# Tuning a nanobody against a bacterial mRNA interferase

The target is a bacterial mRNA interferase: MAEIEIWRGDIVLVDLSGALGGEKKNDASIGARPCVVVQNDGGNRASPLTIVAPLNDAKQYKGYPTQVQVTPQDGVQKDCIVDCGHLRNIDRDARIQKWLGRLSAAAMTRVNEALKASLGL

The starting nanobody, numbered sequentially rather than by an antibody scheme: QVQLVESGGGSVQAGGSLRLSCAASGKTDSIYRMGWFRQAPGKEREGVAALFTETGRTYYADSVKGRFTVSLDNAKNTVYLQMNSLKPEDTALYYCAAWDVTGIDGGGVFIKEYWGQGTQVTVSA

Computed backbone of the complex, before any changes:
């Protein structure tokens, strides 16, 4: 079981790489990305898997309803985008490397709407 | 802001054991990964073992798997490398390294890297 307890709205550093080739050399954080936990907390307690939405550079904003703009007031150091169009199902213990913080409640309200758009709800 | 001090190096005959220590001091609470690297004369520095401090997950170079164990003592902010079944090829200067994430930067993160001065391990045939 993971030592880190994760909650919906947490920002975590996630290894999204498919290959492990670079990890053996000096285990750099190449391929690790900040992501927002979007899975409900019942699932986060009961399952070794969770669902994350990656953060992207603010310059990748295209106005899609699946993209949420966030700012330092929301818990990041620079403007960026929560990409609810590219959700990932991940193994928590294998892929999460560090807890980075939490998104603001206001940002998570907007993430909720982006998730509805992404999933056709 | 983080200082790393290695100790425990020395000379040992092949088949012997040594335990290296790396004491971390300063602002250590945000370090998420610590590891051991080594460099033999005339060779490139190579990764040996690593540990993610928040999860306990470990990684090993193929050449040391089954012989070396990395561990962390949170109370002392100290990472250890237990080296068993030592071979002459393990002779090298061993460095401790640590990584800190200092912020989220768009789709990436800011990373700060710290290194110790190294401790010599010599394995005689």
């Amino acid at each position: 079981m993971a030592e880190i307890e994760i909650w919906r709205g947490d920002i975590v550093l996630v290894d999204l790489s498919g290959a492990l080739g670079g990890e053996k050399k000096n285990d750099a954080s190449i391929g690790a990305r900040p992501c927002v936990v979007v899975q409900n907390d019942g699932g986060n307690r009961a399952s070794p898997l969770t669902i994350v939405a990656p953060l992207n550079d603010a310059k990748q904003y295209k106005g899609y309803p699946t993209q949420v703009q966030v700012t330092p007031q929301d818990g990041v150091q620079k403007d960026c985008i929560v990409d609810c169009g590219h959700l990932r199902n991940i193994d928590r213990d294998a892929r999460i490397q560090k807890w980075l913080g939490r998104l603001s409640a206001a940002a998570m309200t907007r993430v909720n709407e982006a998730l509805k758009a992404s999933l056709g709800l | 802001q983080v200082q790393l001090v290695e100790s425990g190096g020395g000379s040992v005959q092949a088949g012997g054991s040594l335990r290296l220590s790396c004491a971390a001091s300063g602002k250590t609470d945000s370090i998420y990964r610590m590891g051991w690297f080594r460099q033999a004369p005339g060779k490139e520095r190579e990764g040996v073992a690593a540990l993610f401090t928040e999860t306990g997950r470990t990684y090993y170079a193929d050449s040391v798997k089954g012989r070396f164990t990395v561990s962390l003592d949170n109370a002392k902010n100290t990472v250890y490398l237990q080296m068993n079944s030592l071979k002459p090829e393990d002779t090298a200067l061993y460095y401790c390294a640590a990584w800190d994430v200092t912020g989220i930067d768009g789709g990436g993160v800011f990373i700060k890297e710290y290194w110790g001065q190294g401790t010599q391990v010599t394995v005689s045939a």

Every structure and every effect on binding described here comes from computation, not from experiment.

## 1. Gly107Tyr

The starting design has no reliable placement on the target, so the contacts of its CDR3 residue Gly107 are unknown. Does Gly107Tyr make the binder stick better?

Result: No, predicted binding is worse. The variant also lacks a reliable placement, so contacts cannot say why.

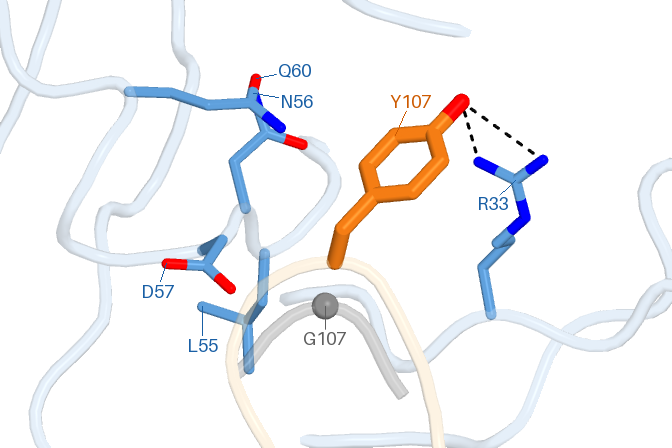
Gly107Tyr, old residue gray and new orange, with target Arg33, Leu55 and Asp57 in blue. The close-ups each come from a single predicted structure, whose polar contacts are dashed; the text goes by what most predictions agree on, which may be fewer bonds.

## 2. Tyr32Lys + Arg57Trp + Tyr59Phe

Binder Tyr32 lies in CDR1, and Arg57 and Tyr59 in CDR2, all without known partners. Does this variant outperform the starting design?

Result: No, it is predicted to underperform. Its position remains uncertain and the decline unexplained.

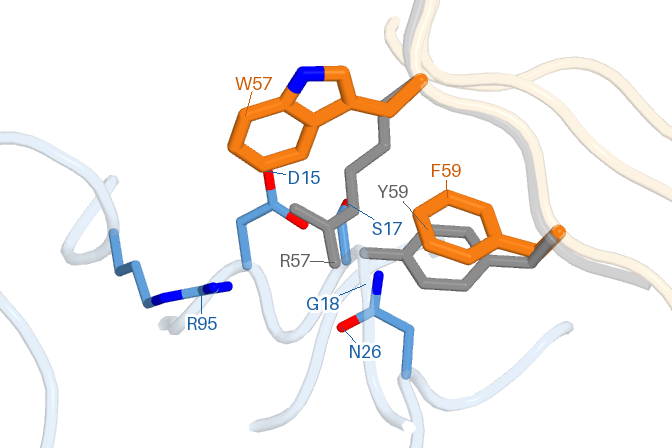
Arg57Trp + Tyr59Phe near target Asp15, Asn26 and Arg95, with the old binder overlaid on the new pose.

## 3. Gly108Ser

Gly108, in the binder's CDR3, has no assignable contacts either. Is binding lost with Gly108Ser?

Result: No, predicted binding improves, and this variant becomes the parent sequence. The binder now settles into a pose, though Ser108 only grazes target Pro34. That hardly explains the gain; serine may instead restrain a glycine-rich loop.

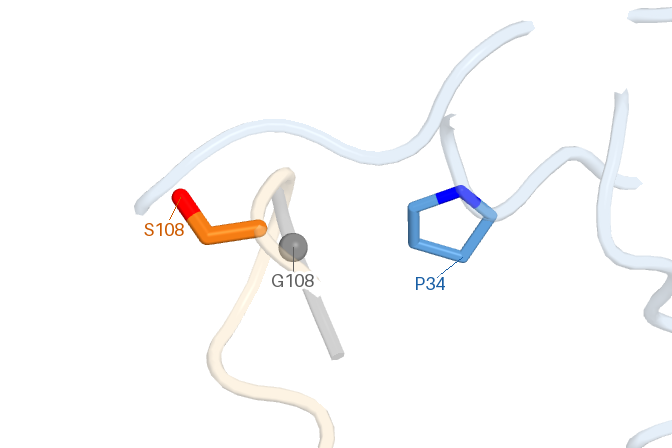
Gly108Ser beside target Pro34.

## 4. Gly107Tyr

In the new parent sequence, the backbone of Gly107 hydrogen-bonds to target Arg33. Does a Gly107Tyr variant still hold on as well?

Result: No, its modelled hold is far weaker, and the defined pose disappears. In this setting, the loop may need glycine's flexibility or small size.

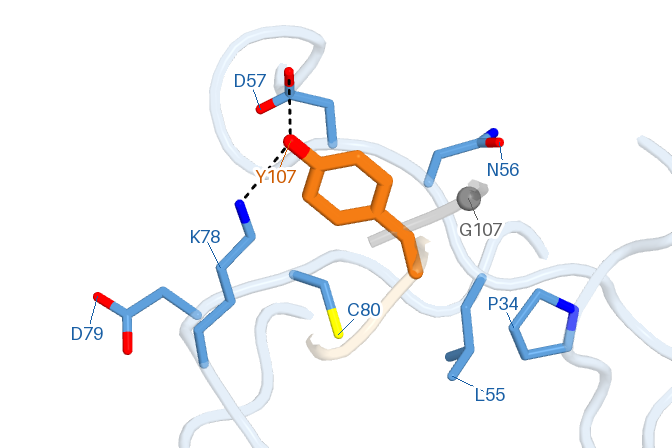
Gly107Tyr with target Pro34, Leu55, Asp57 and Lys78.

## 5. Trp99Tyr + Val101Leu

In CDR3, binder Trp99 rests against target Ala28, and Val101 against target Lys98. Is binding impaired by these swaps?

Result: No, predicted binding is preserved, and the parent sequence stays. Leu101 still meets target Lys98, while the smaller ring of Tyr99 finds no lasting partner. The swaps could each be neutral or could offset one another.

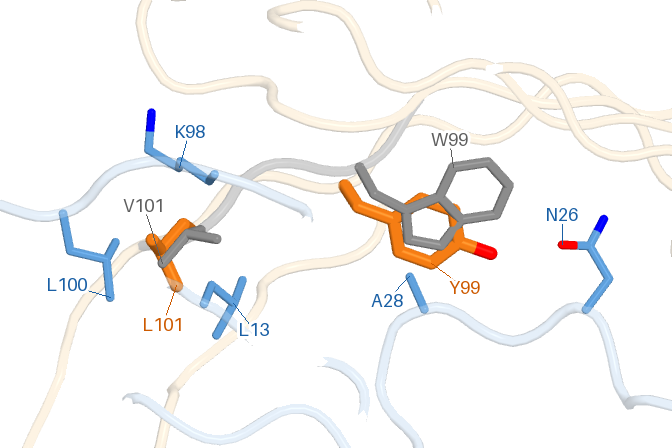
Trp99Tyr + Val101Leu with target Leu13, Ala28 and Lys98.

## 6. Val101Lys + Glu113Phe

Binder Val101 leans on target Lys98, while Glu113, later in CDR3, brushes target Asn26. Is this variant worth pursuing?

Result: No, it is expected to bind far worse and cannot be placed reliably. A lysine facing target Lys98 may be repelled, although Glu113Phe could also be responsible.

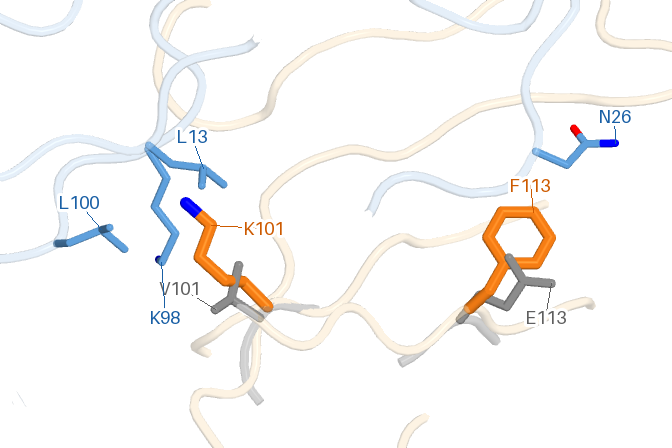
Val101Lys + Glu113Phe overlaid on the earlier pose, near target Asn26 and Lys98.

## 7. Thr55Ser + Val101Ile + Gly106Asp

Binder Thr55, in CDR2, contacts target Ile4, and Val101 contacts target Lys98. Gly106, in CDR3, skims target Pro34, Leu55, Asn56, Asp57 and Cys80. Do these swaps make the binder stick better?

Result: No, predicted binding is far worse, with no dependable pose. Aspartate might crowd the loop or repel target Asp57, but the variant does not isolate that swap.

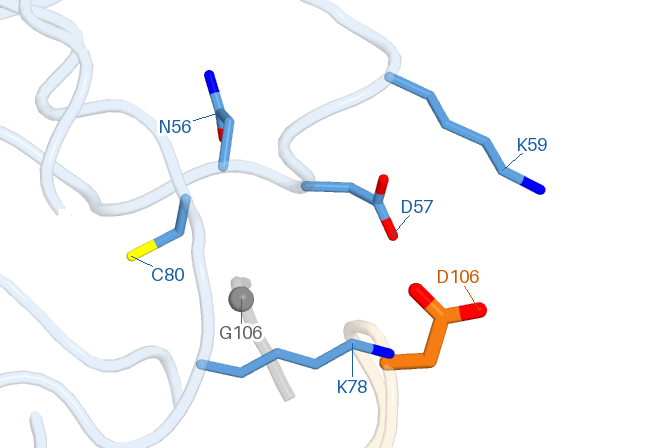
Gly106Asp overlaid on the earlier pose, near target Asn56, Asp57 and Lys78.

## 8. Phe52Tyr

Phe52, in the binder's CDR2, lies against target Gln97. Does Phe52Tyr outperform the parent sequence?

Result: No, they are predicted to perform alike, so Phe52 stays. Tyrosine keeps the contact and adds a hydrogen bond to target Gln97, while binder Arg33 reaches target Ala28. The new bond may only repay the cost of taking polar groups out of water.

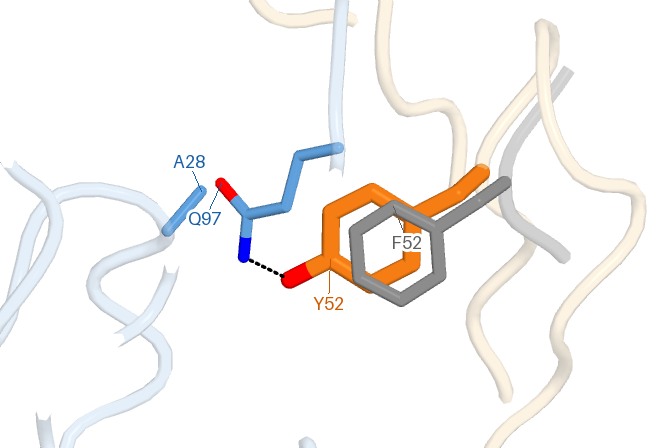
Phe52Tyr with target Ala28 and Gln97.

## 9. Ile111Ala

Binder Ile111, in CDR3, makes only glancing contact with target Ser29. Is binding lost with Ile111Ala?

Result: Yes, computed binding declines sharply, and the pose becomes uncertain. So slight a contact does not explain this; isoleucine may support the loop's own shape.

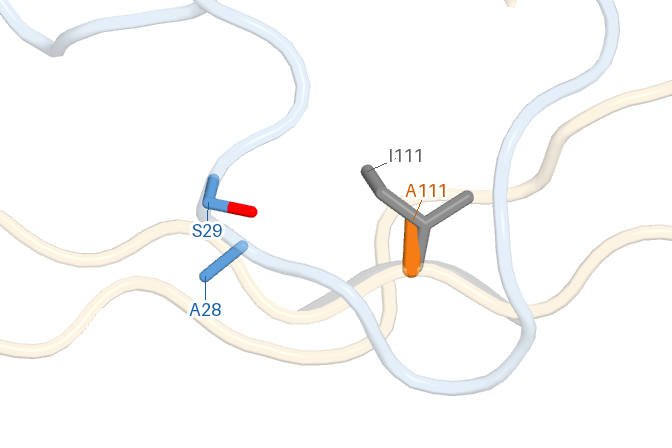
Ile111Ala beside target Ala28 and Ser29.

## 10. Tyr32Phe + Thr55Leu + Gly107Tyr

Binder Tyr32 sits against target Leu13, Gln97 and Lys98. Thr55 touches target Ile4, and the Gly107 backbone bonds to target Arg33. Does this variant still hold on as well?

Result: Yes, and it is predicted to hold even better, becoming the parent sequence. The pose shifts, though Phe32 keeps the same neighbors. Binder Leu55 forms a backbone-to-backbone hydrogen bond with target Ile4 and nestles against target Ile96, Gln97 and Lys98. Tyr107 covers target Leu55, Asn56, Asp57, Lys78 and Cys80, hydrogen-bonding to Asp57 and Lys78.

Elsewhere, binder Arg33 gains a hydrogen bond to target Gln97, while Glu54 loses one to target Trp99. Since Gly107Tyr alone was unfavorable twice, its companions may allow a pose that accommodates the ring. No single swap can take the credit.

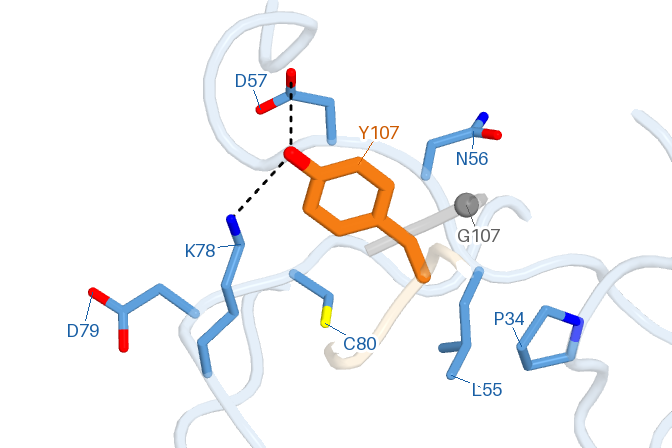
Gly107Tyr with target Leu55, Asn56, Asp57, Lys78 and Cys80.

## 11. Val101Leu

Binder Val101 still rests on target Lys98. Is binding impaired by Val101Leu alone?

Result: Not at all; predicted binding is enhanced, and the swap is carried forward. Leu101 keeps that contact, binder Ile104 gains target Leu100, and Tyr107 leaves target Cys80. The longer side chain may adjust local packing. Its lack of benefit in variant 5 could reflect the earlier pose or the accompanying Trp99Tyr.

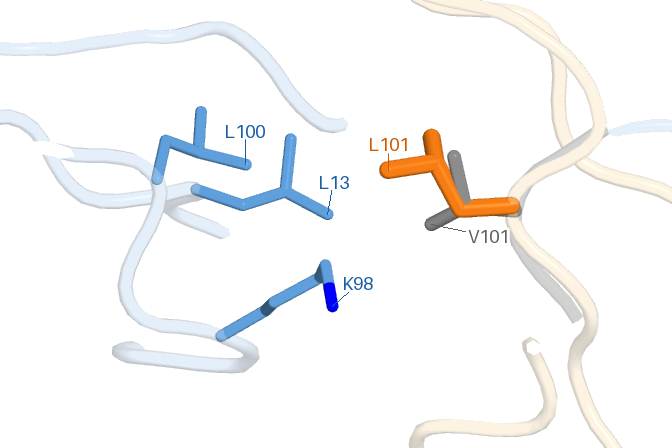
Val101Leu with target Leu13, Lys98 and Leu100.

## 12. Phe52Leu + Glu54Gln

In CDR2, binder Phe52 contacts target Gln97, and Glu54 forms a salt bridge with target Lys98. Is this variant worth pursuing?

Result: Yes, it is expected to bind better and becomes the parent sequence. Leu52 stays against target Gln97. Gln54 gives up the salt bridge to lie against target Trp99 and hydrogen-bond to its backbone.

As the pose shifts, binder Tyr59 and Trp99 gain hydrogen bonds to the target backbone at Asp93 and Ala28, respectively, while binder Arg57 loses its bonds to that backbone at Asp93 and Ile96. The benefit may come from this overall reseating.

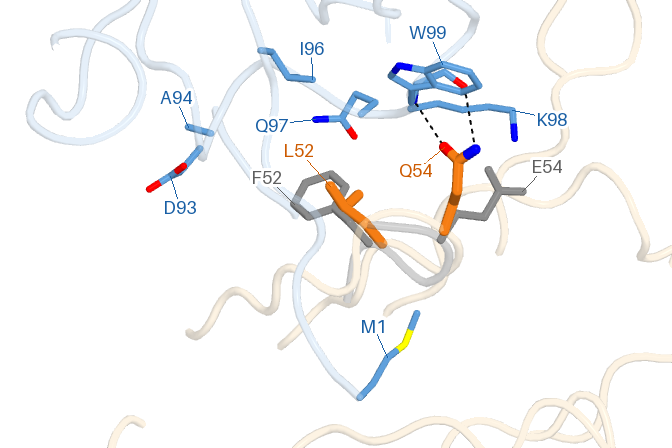
Phe52Leu + Glu54Gln with target Asp93, Gln97, Lys98 and Trp99.

## 13. Ile104Phe

Ile104, in the binder's CDR3, touches target Gln77 and Leu100. Does Ile104Phe make the binder stick better?

Result: No, predicted binding stays roughly where it was, and isoleucine remains. The ring additionally reaches target Pro34. Binder Tyr107 gains a hydrogen bond to target Lys78, but Gly106 loses its backbone bond to target Gln77, so the changes may cancel.

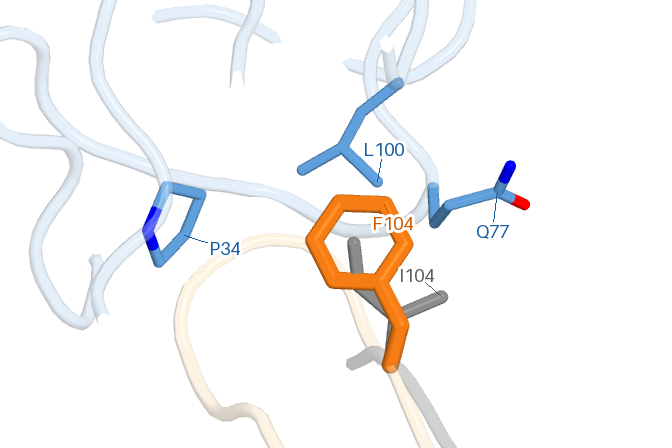
Ile104Phe with target Pro34, Gln77 and Leu100.

## 14. Leu55Phe + Asp105Leu + Val109Tyr

Binder Leu55 pairs its backbone with target Ile4 and touches target Ile96 through Lys98. In CDR3, Asp105 forms a salt bridge with target Lys78, and Val109 meets target Leu13, Ala32 and Pro34. Does this variant outperform the parent sequence?

Result: No, it is predicted to underperform. In a shifted pose, Phe55 reaches target Trp99 but loses the backbone bond. Leu105 has no stable partner, and Tyr109 trades target Leu13 and Ala32 for Leu100. Added bulk and the missing salt bridge are both plausible causes.

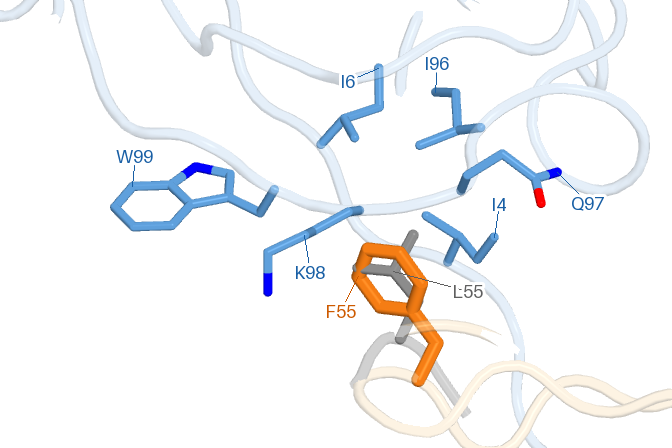
Leu55Phe with target Ile4, Ile6, Ile96 and Trp99.

## 15. Thr53Ile + Leu101Ala

Binder Thr53, in CDR2, just grazes target Met1, while Leu101 lies along target Lys98. Is binding lost with these swaps?

Result: Yes, modelled binding declines. Ile53 remains peripheral, whereas Ala101 loses target Lys98 and only brushes Leu13. Binder Arg57 also loses its salt bridge to target Glu3. Shortening residue 101 seems the likelier cause, though it is not tested alone.

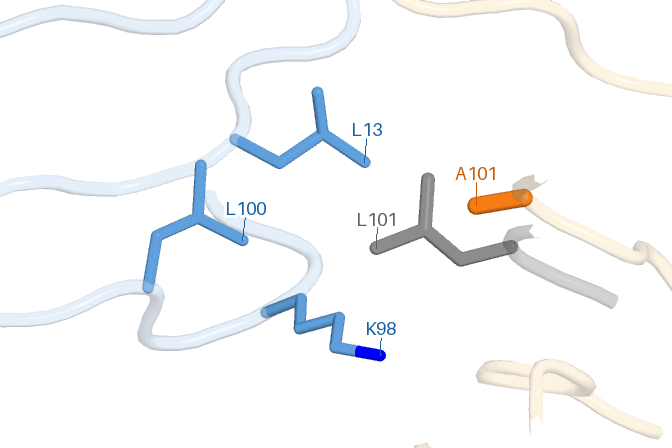
Leu101Ala with target Leu13, Lys98 and Leu100.

## 16. Arg33Phe + Leu52Met + Tyr107Thr

Binder Arg33, in CDR1, hydrogen-bonds to target Gln97, which Leu52 also touches. Tyr107 bonds to target Arg33 and Asp57 and lies across target Leu55, Asn56 and Lys78. Does this variant still hold on as well?

Result: No, its predicted hold is far weaker, and no trustworthy pose remains. Losing the arginine's hydrogen bond or the tyrosine's broad contact could be responsible, but the effects cannot be separated.

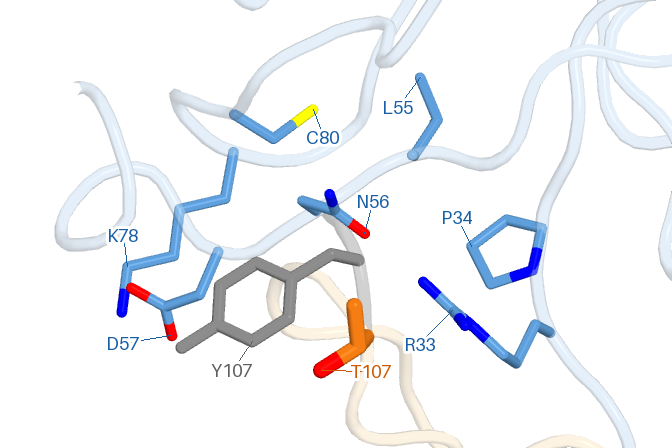
Tyr107Thr with target Arg33, Leu55, Asp57 and Lys78.

## What this target wants from a binder

The best design is variant 12, carrying Tyr32Phe + Phe52Leu + Glu54Gln + Thr55Leu + Val101Leu + Gly107Tyr + Gly108Ser. It is predicted to bind far better than the start, with a confidently modelled interface.

Its sequence: QVQLVESGGGSVQAGGSLRLSCAASGKTDSIFRMGWFRQAPGKEREGVAALLTQLGRTYYADSVKGRFTVSLDNAKNTVYLQMNSLKPEDTALYYCAAWDLTGIDGYSVFIKEYWGQGTQVTVSA

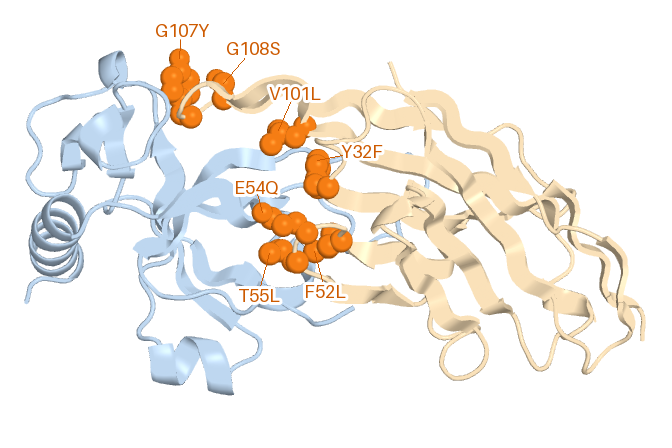
The final complex, target pale blue and binder pale orange, with side chains that differ from the start as orange spheres.

The predictions favor a binder that surrounds the target strand from Gln97 to Leu100 with nonpolar side chains: aromatic Phe32, leucines at 52, 55 and 101, and isoleucine or phenylalanine at 104. Polar binder residues supplement that packing, with Arg33, Gln54 and Tyr59 making hydrogen bonds and Arg57 pairing with target Glu3 and Asp93.

In CDR3, they favor serine over glycine at 108, and keeping acidic Asp105 opposite target Lys78, small Gly106, compact Val109 and Ile111. Tyrosine at 107 suits the patch around target Asp57, but is favored only after arriving with Phe32 and Leu55.

The predictions argue against trimming binder Ile111 to alanine. Less certainly, because these swaps came in groups, they disfavor lysine or alanine at 101, aspartate at 106, aromatic rings at 55 and 109, and replacing binder Arg33 and Tyr107 together. An added contact alone does not ensure a predicted gain, and a swap rejected in one parent sequence can deserve another try in the next.